Substitutions in an antibody Fv designed against ribosomal protein eL31

The target is large ribosomal subunit protein eL31 from Thermoprotei: MPKEKKEMVYVIPLKRVYWGRRTNRAARAVKLVRQFVARHFGVEPEKVWISNEVNEYIWQFSIEKPPRRVKVYVVKDEEAGLVRVYLARKQD

The starting Fv, with residues labelled heavy or light and numbered sequentially along each chain, is: VH: EVQLVQSGAEVKKPGASVKVSCKASGYNFLIYYLHWVRQAPGQGLEWIGGITTLLDQAIYRRKFQGRVTMTADTSTSTVYMELSSLRSEDTAVYYCAREKSNYFDYWGQGTLVTVSS VL: DVQVTQSPSSLSASVGDRVTITCRSSQSVNPFISINGLSWYLHKPGKAPQLLIYEASNRASGVPDRFSGSGSGTDFTLTISSLQPEDFATYYCMQIYLSKGTFGQGTKVEIK

All structures here are computed, and every effect on binding is a prediction drawn from them rather than a measurement.

Design 1. Heavy Y33W is predicted to leave affinity about the same. Tryptophan keeps tyrosine's packing against target Trp49, Ser51 and Asn52, but loses target Ile50 and Asn55, including a hydrogen bond to the Ile50 backbone. A broad aromatic face may suffice here. The starting Fv remains the running best.

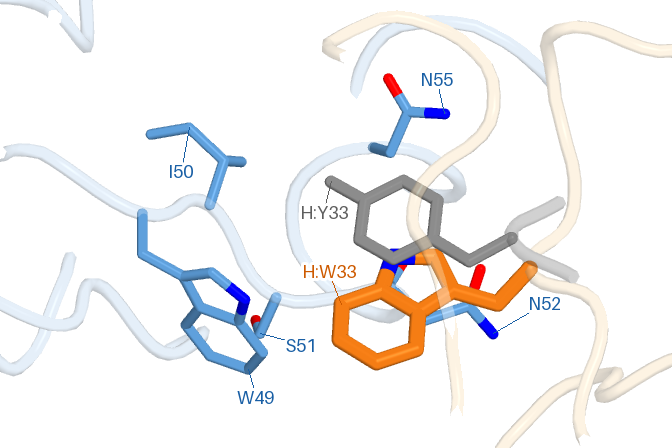
Heavy Y33W beside target Trp49, Ile50 and Asn52, with the old side chain gray, the new one orange and target residues blue. Throughout, dashed lines are the polar contacts of just the one model drawn; only those that persist from model to model count as bonds in the text.

Design 2. The sequence containing heavy T52Y + light I33Q is predicted to bind far more loosely. Originally, heavy Thr52 rests against target Trp49, and light Ile33 against target Tyr73 and Tyr86. The variant cannot be placed reliably. Crowding at the first site and lost hydrophobic packing at the second are both plausible but cannot be separated. Neither substitution is kept.

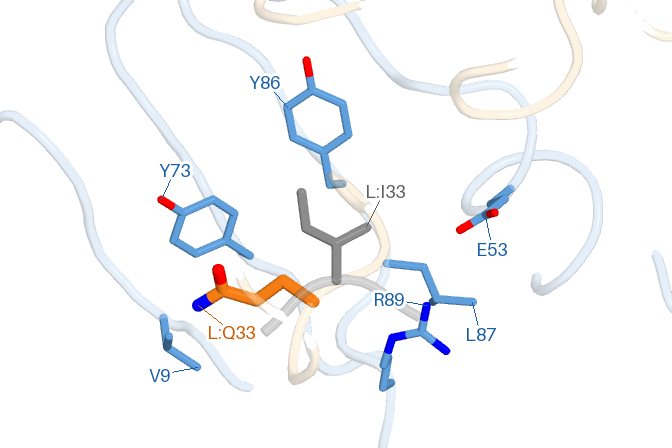
Light I33Q with target Tyr73, Tyr86 and neighbouring residues.

Design 3. The heavy Y33F form is expected to grip the target about as tightly as the running best. Removing the hydroxyl removes the hydrogen bond to target Ile50, while the ring still meets target Trp49, Ser51 and Asn52. This suggests that the ring matters more than the bond. Tyrosine stays.

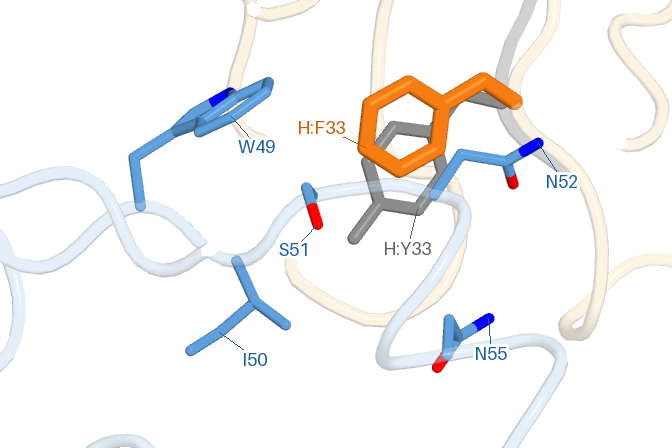
Heavy Y33F with target Trp49, Ile50, Ser51 and Asn52.

Design 4. Heavy I59R decreases predicted affinity and is dropped. Isoleucine lies against target Trp49, whereas arginine forms salt bridges with target Asp77 and Glu79 and approaches the like-charged target Arg84. Heavy Leu30 and Ile31 also lose their backbone hydrogen bonds to target Asn55. The new salt bridges apparently do not repay these costs.

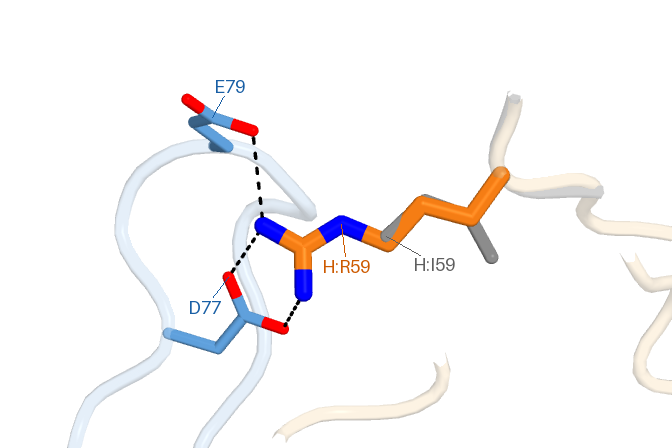
Heavy I59R with target Asp77 and Glu79, the old binder superimposed on the new pose.

Design 5. The sequence containing heavy Q57W is computed to bind more loosely. Glutamine hydrogen-bonds to the backbone of target Glu46 and Val48 and touches target Trp49. The variant's contacts are uncertain, but a bulky indole probably cannot reproduce the bonding of an amide that both donates and accepts. Glutamine is retained.

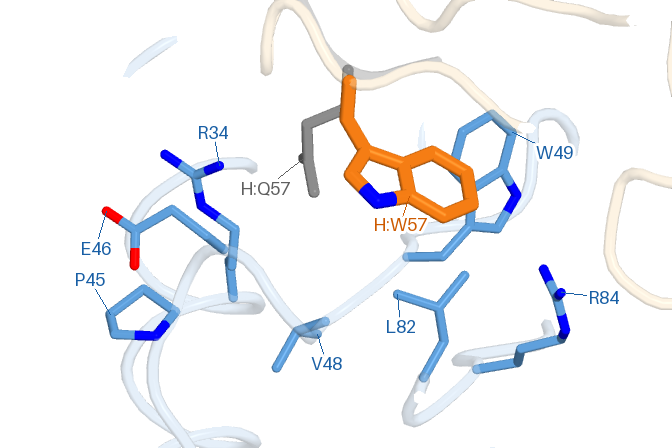
Heavy Q57W, superimposed on the earlier pose, with target Glu46, Val48 and Trp49.

Design 6. The heavy Y33L form is predicted to hold the target less tightly and is set aside. Leucine reaches target Trp49 and Asn52 but gives up Ile50, Ser51 and Asn55. Phenylalanine and tryptophan both preserve the target Ser51 contact, so a branched side chain may cover this surface less well than a large, flat ring.

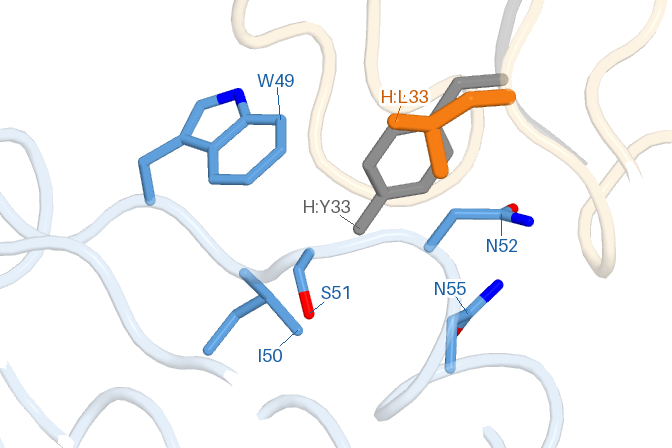
Heavy Y33L with target Trp49, Ser51 and Asn52.

Design 7. Heavy L55F increases predicted affinity. In CDR-H2, leucine contacts target Lys31 and Arg34; phenylalanine keeps both and adds target Val30 and Ile50. The larger ring seems to fill nonpolar space between a helix and a strand, at no cost to other contacts. This design becomes the running best.

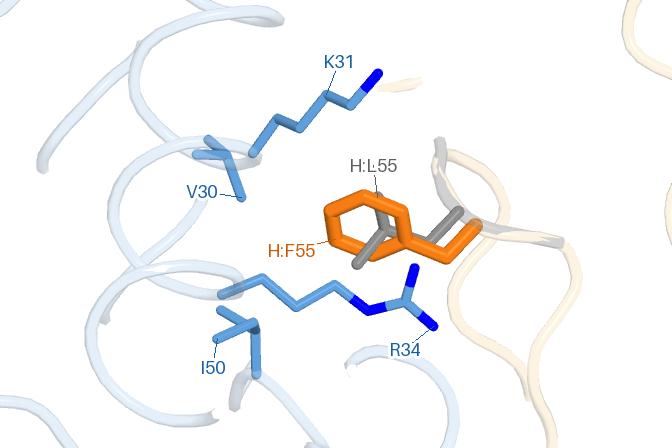
Heavy L55F with target Val30, Lys31, Arg34 and Ile50.

Design 8. The sequence containing heavy N102H binds with essentially unchanged predicted tightness. This CDR-H3 asparagine has no stable partner, while histidine touches and hydrogen-bonds to target Glu53. The cost of stripping water from these polar groups may cancel the gain. The substitution is not carried forward.

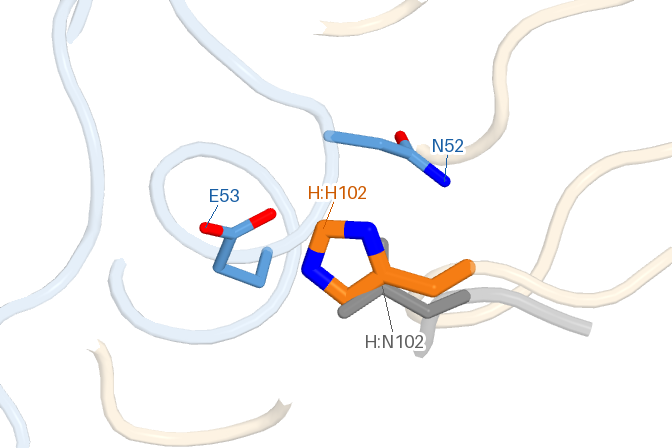
Heavy N102H with target Asn52 and Glu53.

Design 9. The heavy N28L + light V29Y form is expected to grip about as tightly as the running best. Heavy Leu28 gives up asparagine's contact with target Trp59 and only grazes target Ile63. Light Tyr29, replacing an unengaged valine, lies against target Arg89 and hydrogen-bonds to it. The effects may offset each other or both be small. Neither substitution is kept.

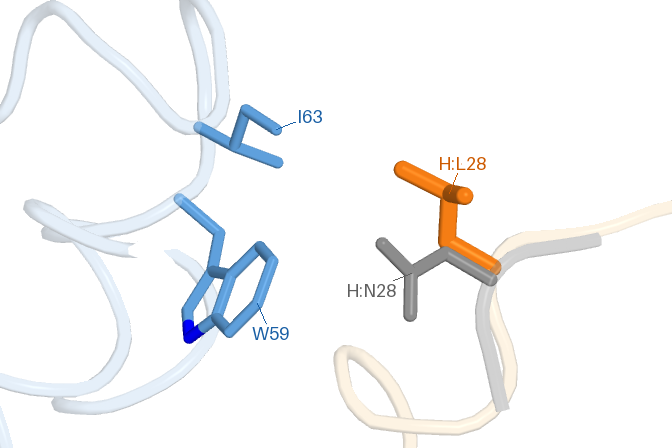
Heavy N28L with target Trp59 and Ile63.

Design 10. Heavy I31K raises computed affinity and joins heavy L55F in the running best. Lysine preserves this CDR-H1 position's backbone hydrogen bond to target Asn55 and its contact with target Trp59. Packing against target Glu56 is lost, as is that between heavy Tyr33 and target Ile50, so the contacts do not explain the gain. A positive charge may suit the nearby glutamate, although no salt bridge appears.

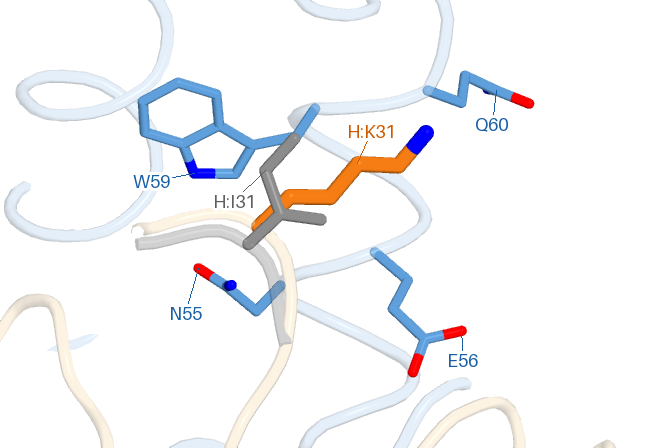
Heavy I31K with target Asn55, Glu56, Trp59 and Gln60.

Design 11. The sequence containing light N36M is predicted to bind with much the same tightness. Neither residue engages the target steadily from this CDR-L1 position, which may explain the indifference. A hydrogen bond between heavy Glu99 and target Asn52 disappears without evident cost. The running best stands.

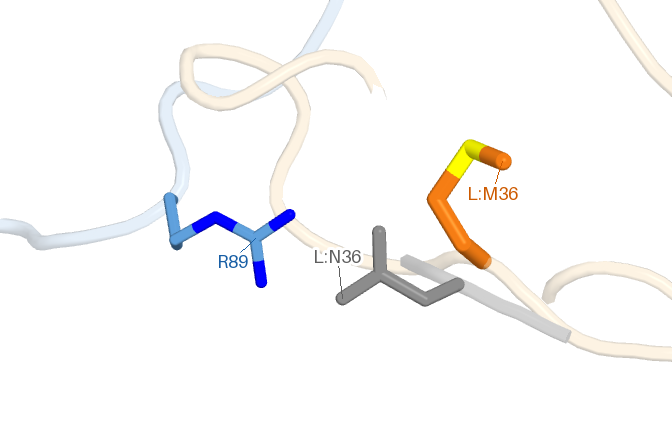
Light N36M with target Arg89.

Design 12. The light F32H + I33F form is predicted to grip more tightly. Light His32 keeps contact with target Tyr73 and exchanges a backbone hydrogen bond with target Arg89 for a hydrogen bond to target Asp92. Light Phe33 retains isoleucine's partners, target Tyr73 and Tyr86, and adds Val75. The light Pro31 backbone also gains a bond to target Gln91. Fuller hydrophobic coverage and new polar bonds could both contribute, but neither substitution is tested alone. Both enter the running best.

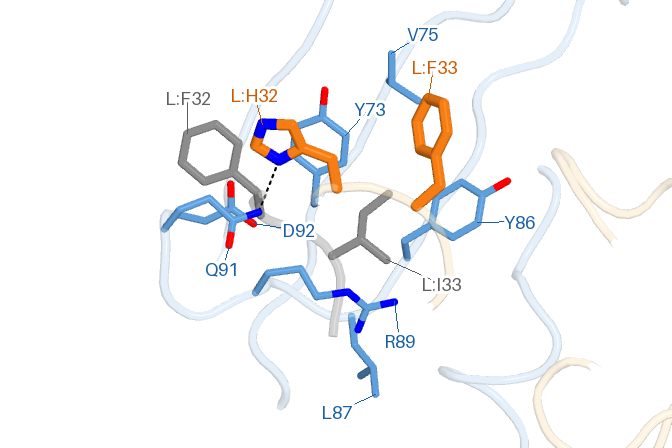
Light F32H + I33F with target Tyr73, Val75, Tyr86 and Asp92.

Design 13. Light N30D lowers predicted affinity and is dropped. Asparagine makes no lasting contact, and aspartate merely brushes target Arg89. Hydrogen bonds from light Pro31 to target Gln91 and from light His32 to target Asp92 both vanish. The added negative charge may repel the target's acidic end.

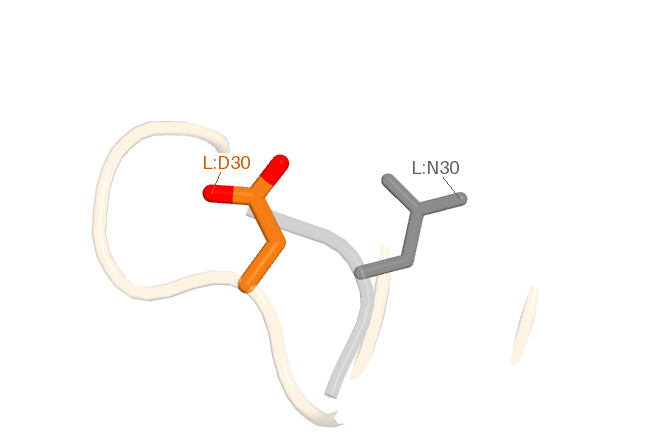
Light N30D, with no target residue near enough to draw.

Design 14. The sequence containing heavy Y33H is computed to bind more loosely. Histidine keeps the hydrogen bond to the target Ile50 backbone and touches target Trp49, Ser51 and Asn52, but loses Asn55, while nearby CDR-H3 bonds rearrange. Since phenylalanine is tolerated without the Ile50 bond, histidine's smaller, more polar ring is the likely weakness. Tyrosine again stays.

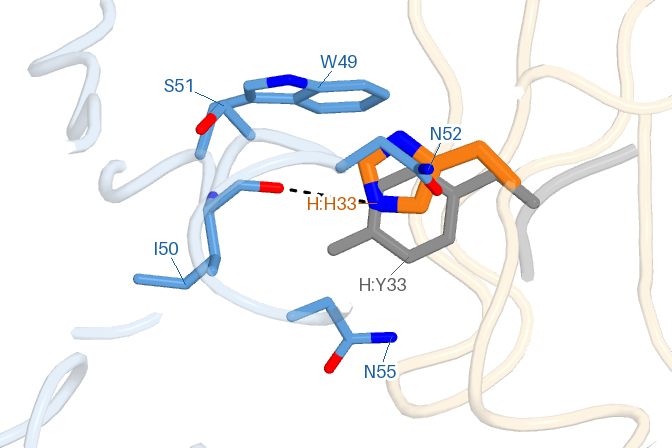
Heavy Y33H with target Trp49, Ile50, Ser51 and Asn52.

Design 15. The heavy N28I + light H32D form is predicted to grip far less tightly and is discarded. Heavy Ile28 still contacts target Trp59. Light Asp32 loses target Tyr73 and Asp92, making only a backbone hydrogen bond with target Arg89, and light Phe33 loses target Tyr86. Replacing a ring with an acid near target Asp92 is the likelier cause, though the pairing leaves this unproven.

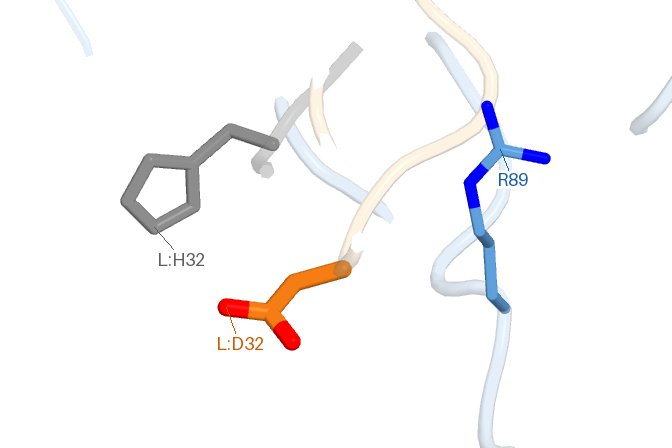
Light H32D with target Arg89, the old binder superimposed on the new pose.

The best design overall carries heavy I31K + L55F and light F32H + I33F, and is predicted to bind far better than the starting Fv: VH: EVQLVQSGAEVKKPGASVKVSCKASGYNFLKYYLHWVRQAPGQGLEWIGGITTLFDQAIYRRKFQGRVTMTADTSTSTVYMELSSLRSEDTAVYYCAREKSNYFDYWGQGTLVTVSS VL: DVQVTQSPSSLSASVGDRVTITCRSSQSVNPHFSINGLSWYLHKPGKAPQLLIYEASNRASGVPDRFSGSGSGTDFTLTISSLQPEDFATYYCMQIYLSKGTFGQGTKVEIK

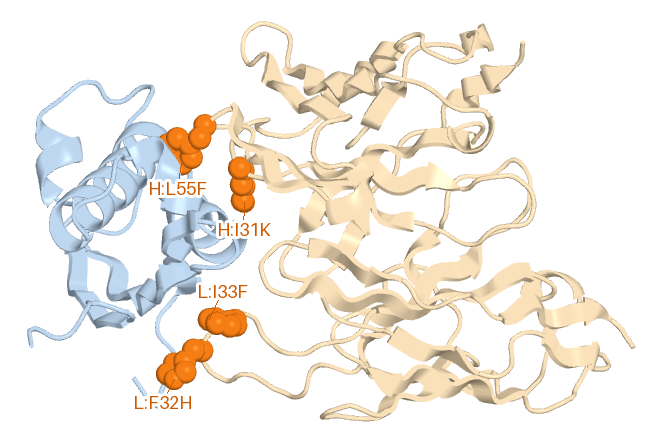
The final complex, with the target pale blue, the binder pale orange and side chains that differ from the start as orange spheres.

Against this target, the predictions favor aromatic packing supported by well-placed polar groups. Heavy position 33 prefers a large aromatic ring against target Ser51 and Asn52, with tyrosine, phenylalanine and tryptophan faring alike. Phenylalanine at heavy 55 reaches target Val30 and Ile50, and lysine is preferred to isoleucine at heavy 31, beside target Trp59. Around target Trp49, the models favor retaining the small heavy Thr52, the hydrogen-bonding heavy Gln57 and the nonpolar heavy Ile59, although the first is varied only in a pair. Light His32 and Phe33 are favored together, spanning target Tyr73, Val75, Tyr86 and Asp92.

The predictions disfavor leucine or histidine at heavy 33, tryptophan at heavy 57, arginine at heavy 59, the combination heavy T52Y + light I33Q, and aspartate at light 30 and probably light 32. An added hydrogen bond or salt bridge does not by itself ensure higher predicted affinity, particularly when existing packing is given up to make it.